User: A glutamine sits among hydrophobic side chains on a strand of my target, a PilZ domain-containing protein. How does my antibody Fv meet that surface?

Target: MIQDTRRAPRRQPTDLVPVTDMLSEAQIGRLGNVSETGMLLLASVPLHDDALYQLRFALPERAGRATEIDVGVHLLWSEAAHAPGQAWAGFRFLTMSEPHRQRLRAWIAEEHLV

Starting design: VH: QVQLQESGPGLVKPSETLSLTCTVSGFSINYYFVHWVRQAPGKGLEWLGVILPEGYRLYNTPFTSRLTISVDTSKNQFSLKLSSVTAADTAVYYCARLDVVEFDHWGQGTLVTVSS VL: EIVLTQSPDFQSVTPKEKVTITCRASQSIASLLHWYQQKPDQSPKLLIKHASELVSGIPSRFSGSGSGTDFTLTINSLEAEDAATYYCQQASPFIVTFGQGTKLEIK

Advisor: Every structure and outcome here is computed, and none is measured in an assay. With each chain numbered sequentially, that glutamine is target Q54, which hydrogen-bonds to the backbone of light-chain A91. The light chain also covers target M22 and L23, both chains touch target L52 and L94, and the heavy chain extends to target R101.

User: What does heavy-chain Y31L do as a first step?

Advisor: It is predicted to be tolerated. Like tyrosine, leucine in this CDR-H1 position rests against target R101, and its backbone adds hydrogen bonds to target T95 and M96. These bring no net advantage, so the start remains the running best.

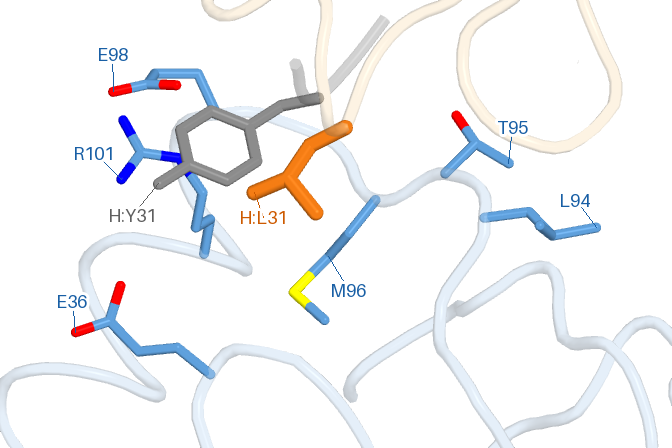
Heavy-chain Y31L near target T95, M96 and R101, with the old side chain gray, the new one orange and target residues blue. Throughout, dashed lines are the polar contacts of just the one model drawn; the text counts only contacts that most of the models share.

User: How about heavy-chain E54K with light-chain F94W?

Advisor: The pair gives a predicted loss. In CDR-H2, lysine replaces a negative charge beside target R92 with a positive one. In CDR-L3, tryptophan reaches more of the target and bonds to its Y53 backbone, but light-chain P93 loses contact with target L52 and Q54. Repulsion or crowding could be responsible.

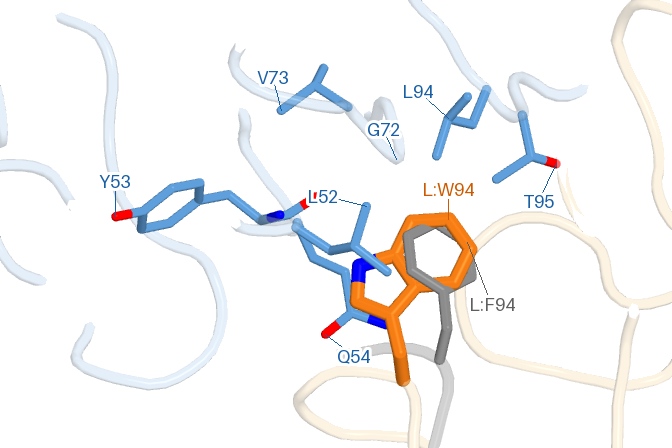
Light-chain F94W among target L52, Y53, Q54 and L94.

User: And heavy-chain Y56K with light-chain S92V?

Advisor: This is a predicted gain, and it becomes the running best. The CDR-H2 lysine keeps tyrosine's contact with target L52 and adds a salt bridge to target D50. The CDR-L3 valine meets target L23 as serine does, but with a more hydrophobic surface. Either could outweigh the loosened contacts of light-chain I29 and P93, and this step cannot divide the credit.

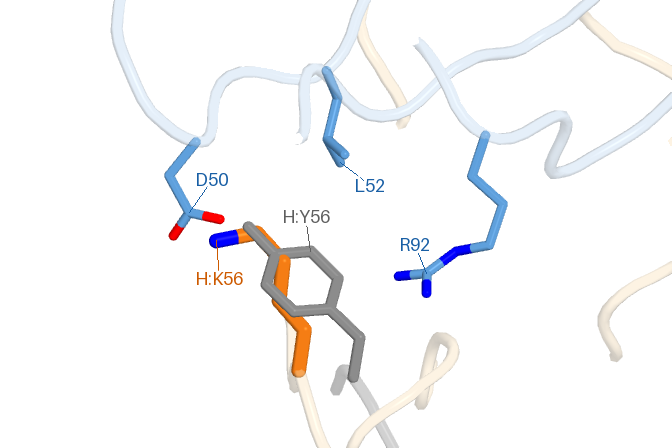
Heavy-chain Y56K beside target D50, L52 and R92.

User: What follows from heavy-chain P53D?

Advisor: It is predicted to be damaging. Aspartate forms a salt bridge with target R92 but gives up proline's contact with target L94. An exposed ion pair may not repay the cost of stripping water from its charges, and proline may also help shape CDR-H2.

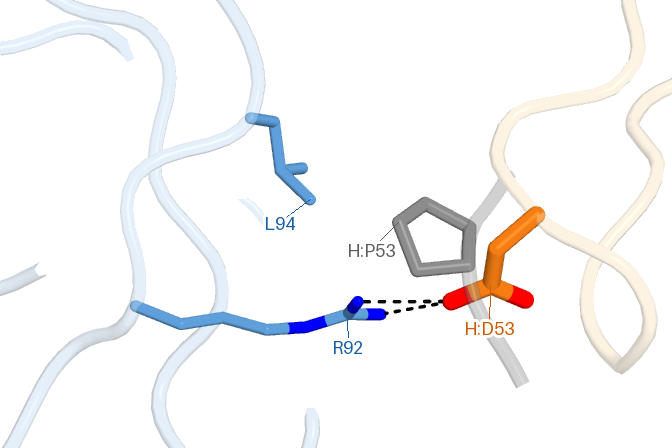
Heavy-chain P53D with target R92 and L94.

User: What about heavy-chain F33Y and E54S together?

Advisor: They bring a large predicted loss. In the running best, heavy-chain F33 lies against target L94, while heavy-chain E54 only grazes target R92. The variant cannot be placed reliably on the target, so no contacts explain the loss or single out either substitution.

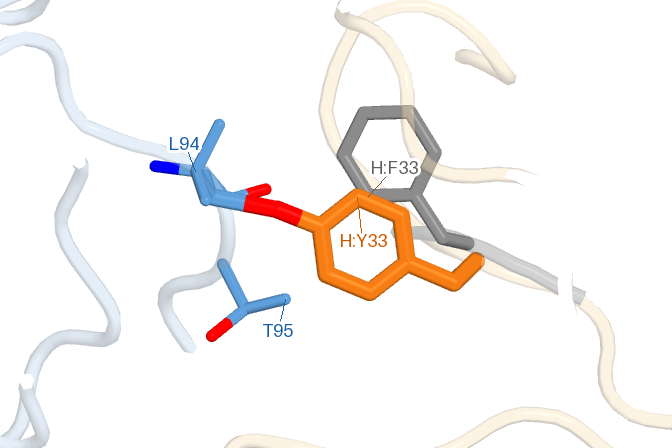
Heavy-chain F33Y near target L94 and T95.

User: Does light-chain I29L change anything?

Advisor: The prediction is essentially unchanged. Both isomers sit at the fringe of target L23, so rearranging this CDR-L1 side chain probably alters little. Isoleucine stays.

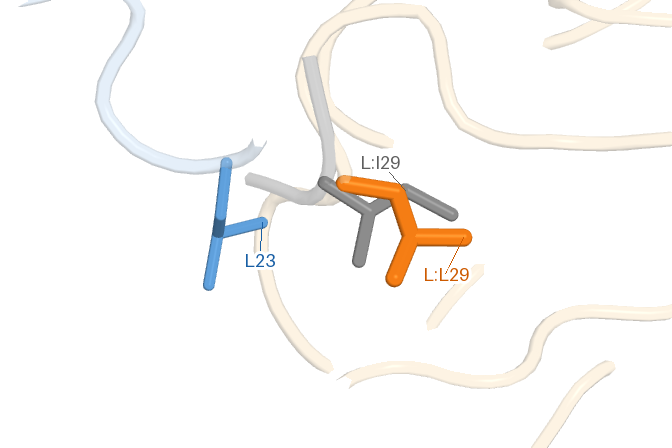
Light-chain I29L beside target L23.

User: Next is heavy-chain Y31N with light-chain A30R. How does it fare?

Advisor: It is predicted to be severely damaging. Beforehand, the tyrosine contacts target R101 and the alanine contacts target E25. Arginine near a glutamate looks attractive on paper, but the pair yields no trustworthy model of the complex, leaving the cause open.

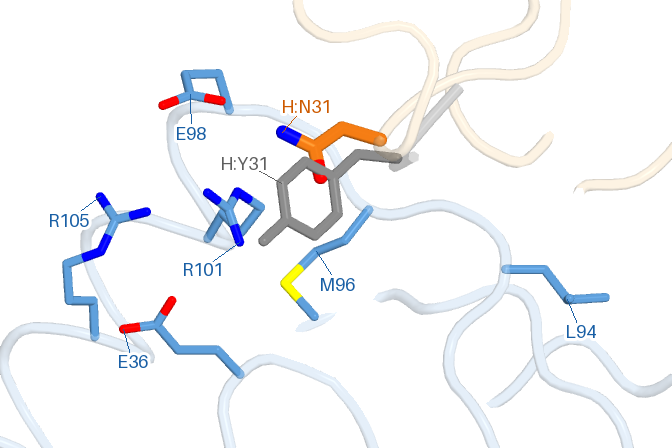
Heavy-chain Y31N near target E36, M96 and R101.

User: And light-chain P93F?

Advisor: That substitution is predicted to be advantageous and joins the running best. Proline only skims target L52 and Q54, whereas phenylalanine leans on target L23 and its backbone hydrogen-bonds to target Q54. Heavy-chain D99 also gains bonds to target T95 and S97, although heavy-chain V100 loses contact with that threonine. The benefit may come from the ring, from freeing the CDR-L3 backbone of proline's constraints, or both.

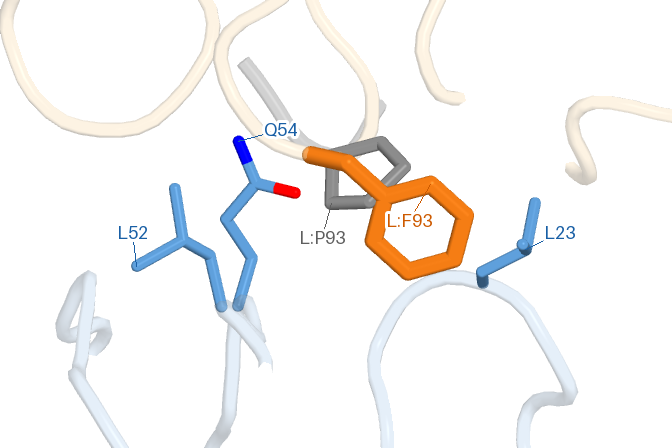
Light-chain P93F with target L23, L52 and Q54.

User: What happens with heavy-chain Y31R?

Advisor: A predicted loss results. Arginine still touches target R101, but the backbone hydrogen bond that tyrosine now makes to it disappears, and two positive charges sit close together. Since leucine is tolerated here in the starting design, repulsion is a likelier cause than the missing ring.

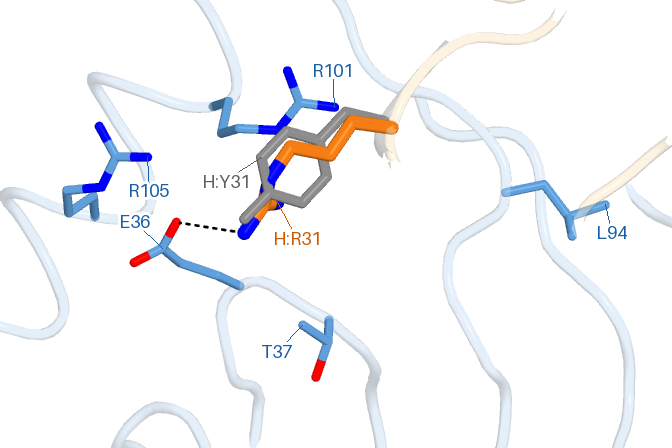
Heavy-chain Y31R near target E36, R101 and R105.

User: How does light-chain F93N compare?

Advisor: It is predicted to be neutral, so phenylalanine stays. Asparagine gives up target L23, keeps the backbone bond to target Q54 and adds a bond to the backbone of target L52. That such different side chains do equally well suggests their shared backbone interaction matters more than the ring.

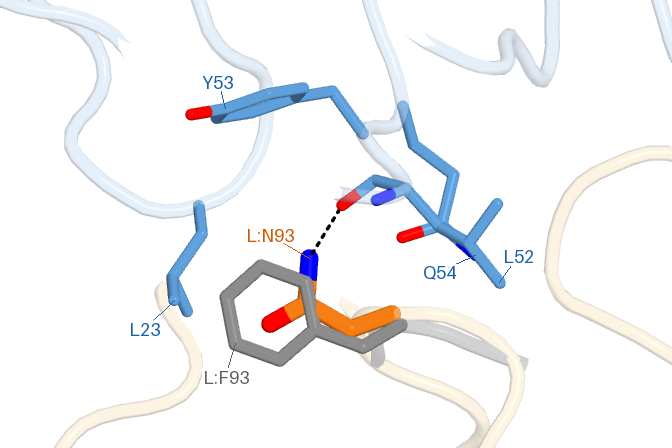
Light-chain F93N beside target L23, L52 and Q54.

User: What about heavy-chain F33L?

Advisor: Here there is a predicted gain, making a new running best. The smaller CDR-H1 side chain contacts target T95 in place of L94. Nearby, heavy-chain Y31 gains packing and a hydrogen bond with target E36, plus a backbone bond to target M96. Heavy-chain Y32 releases that methionine, and heavy-chain P53 releases target R92. Leucine plausibly lets the loop settle into a better fit.

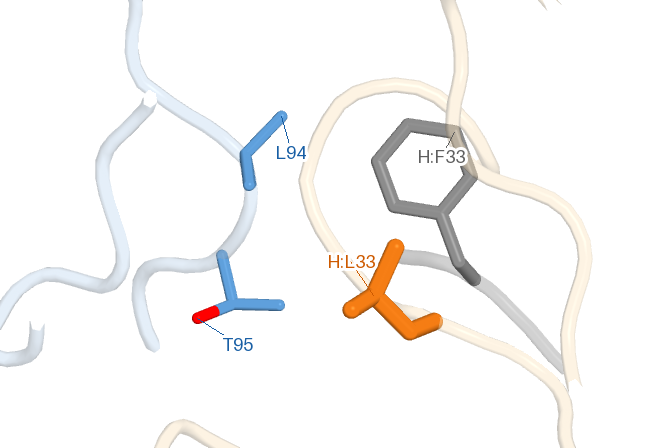
Heavy-chain F33L with target L94 and T95.

User: And next door, heavy-chain Y32H?

Advisor: It is predicted to be tolerated, without displacing the running best. Tyrosine touches target S97 and bonds to the backbone of target E98, while histidine bonds to the backbone of target M96. The exchange appears about even.

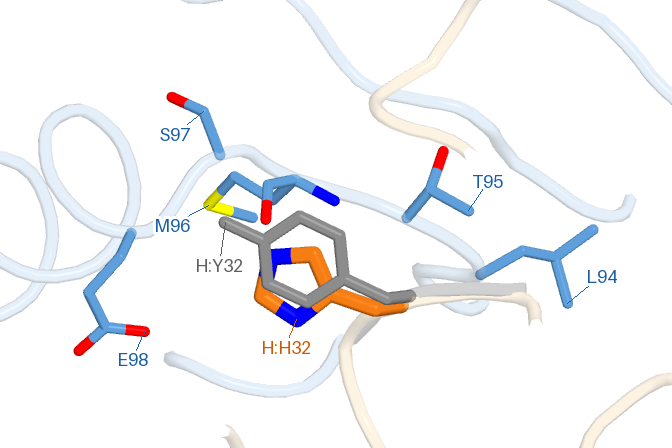
Heavy-chain Y32H near target M96, S97 and E98.

User: What does heavy-chain E54Q do?

Advisor: It makes no appreciable predicted difference, and glutamate stays. By this step the glutamate touches and hydrogen-bonds to target H74, and glutamine does both too. The negative charge therefore seems dispensable.

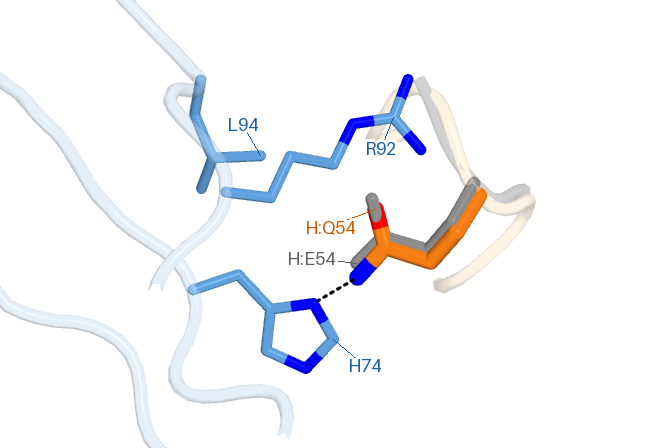
Heavy-chain E54Q beside target H74 and R92.

User: How about light-chain L32D?

Advisor: The predicted loss is large. This CDR-L1 leucine nestles against target M22 and L23, which aspartate scarcely reaches. A short, charged side chain probably leaves that hydrophobic patch poorly covered, with no compensating partner for its charge.

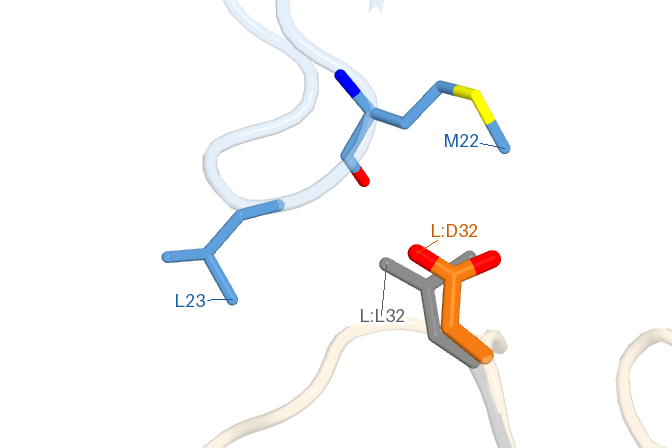
Light-chain L32D with target M22 and L23.

User: And heavy-chain P53Y?

Advisor: It is predicted to be tolerated, and proline stays. Tyrosine leaves target L94 for target M1, H74 and R92, hydrogen-bonding to the histidine, while heavy-chain E54 loses its own hold on that residue. One neighbour seems to take over from another, so proline is apparently not essential here.

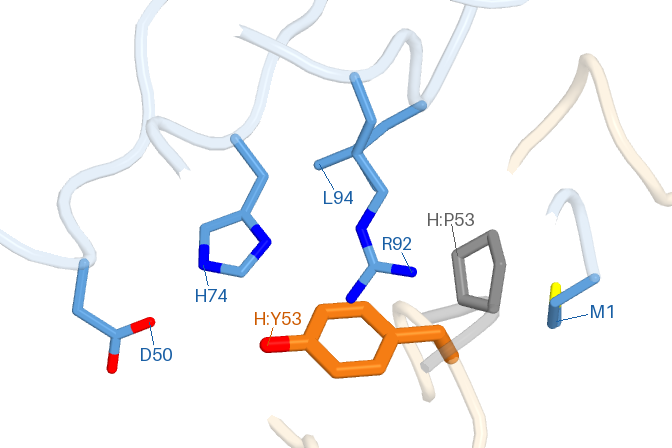
Heavy-chain P53Y among target M1, H74, R92 and L94.

User: What of light-chain V92P with F93G?

Advisor: Together they are predicted to be neutral and are not carried forward. Proline keeps valine's contact with target L23, and glycine loses the ring's contact there but retains the backbone bond to target Q54. Light-chain I29 regains target L23, while heavy-chain Y31 loses its packing against target E36. Again, the CDR-L3 backbone bond looks more important than the ring.

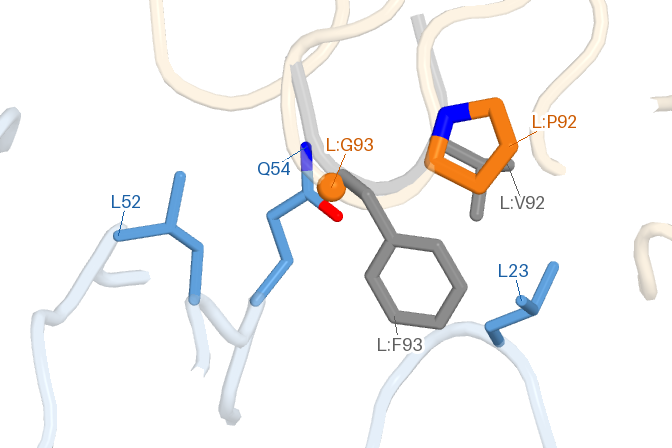
Light-chain V92P and F93G near target L23, L52 and Q54.

User: Does light-chain S28Q matter?

Advisor: Neither a gain nor a loss is predicted, so serine stays. Serine only brushes target L23, and the longer glutamine merely brushes target E25 as well. The position is probably too peripheral to contribute much.

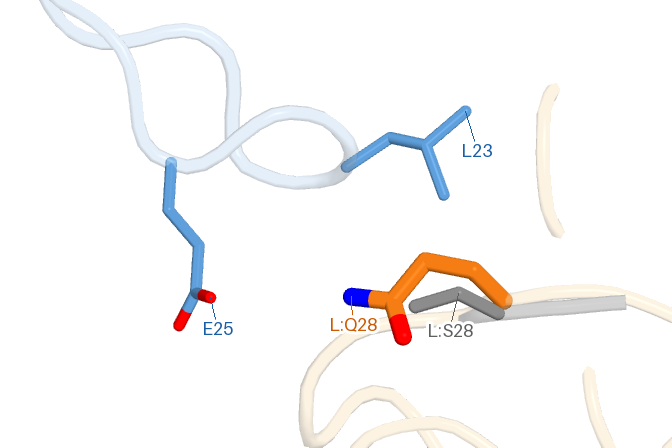
Light-chain S28Q beside target L23 and E25.

User: And light-chain H50K?

Advisor: This substitution is predicted to be tolerated, leaving the running best unchanged. The CDR-L2 histidine makes only glancing contact with target M22, R56 and D70. Lysine forms a salt bridge with target D70 but also approaches the positive target R56, so attraction and repulsion may cancel.

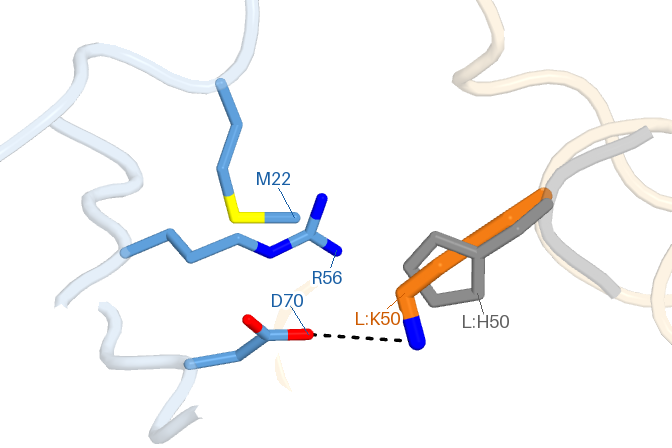
Light-chain H50K with target M22, R56 and D70.

User: Which design is best overall?

Advisor: It carries heavy-chain F33L and Y56K with light-chain S92V and P93F. It shows a large predicted gain over the start, with a confidently modelled interface.

Final design: VH: QVQLQESGPGLVKPSETLSLTCTVSGFSINYYLVHWVRQAPGKGLEWLGVILPEGKRLYNTPFTSRLTISVDTSKNQFSLKLSSVTAADTAVYYCARLDVVEFDHWGQGTLVTVSS VL: EIVLTQSPDFQSVTPKEKVTITCRASQSIASLLHWYQQKPDQSPKLLIKHASELVSGIPSRFSGSGSGTDFTLTINSLEAEDAATYYCQQAVFFIVTFGQGTKLEIK

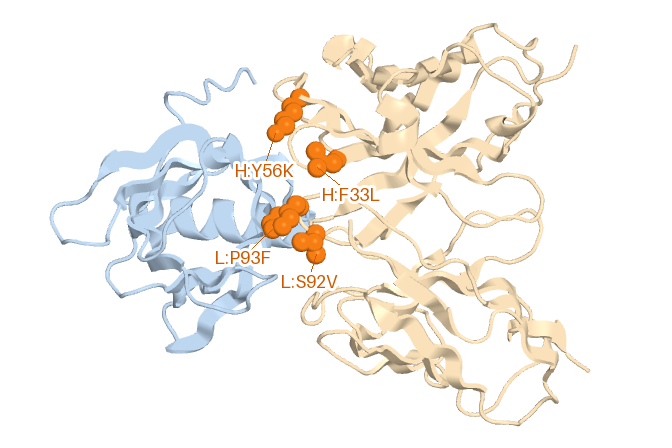
The whole final complex, with the target pale blue, the binder pale orange and side chains that differ from the start as orange spheres.

User: So what does this target want from a binder?

Advisor: The predictions favor hydrophobic cover around backbone hydrogen bonds to target Q54, supplied by light-chain A91 and F93 and heavy-chain V100. Light-chain L32 and V92 cover the target's M22 and L23 patch, while light-chain F94 meets target L52 and L94. At light-chain 93, phenylalanine is favored over proline, and asparagine does about as well.

On the heavy chain, they favor leucine over phenylalanine at 33, an uncharged, bulky residue at 31 beside target R101, and a hydrogen-bonding partner for target H74 at 53 or 54. Heavy-chain K56 is supported only together with light-chain V92, and its salt bridge is not among the final contacts.

They disfavor aspartate at light-chain 32 or heavy-chain 53, and positive charge facing target R101. Three pairs are also best avoided: heavy-chain E54K with light-chain F94W, heavy-chain F33Y with E54S, and heavy-chain Y31N with light-chain A30R. A new salt bridge brings no predicted gain here when it costs packing or sits beside a like charge.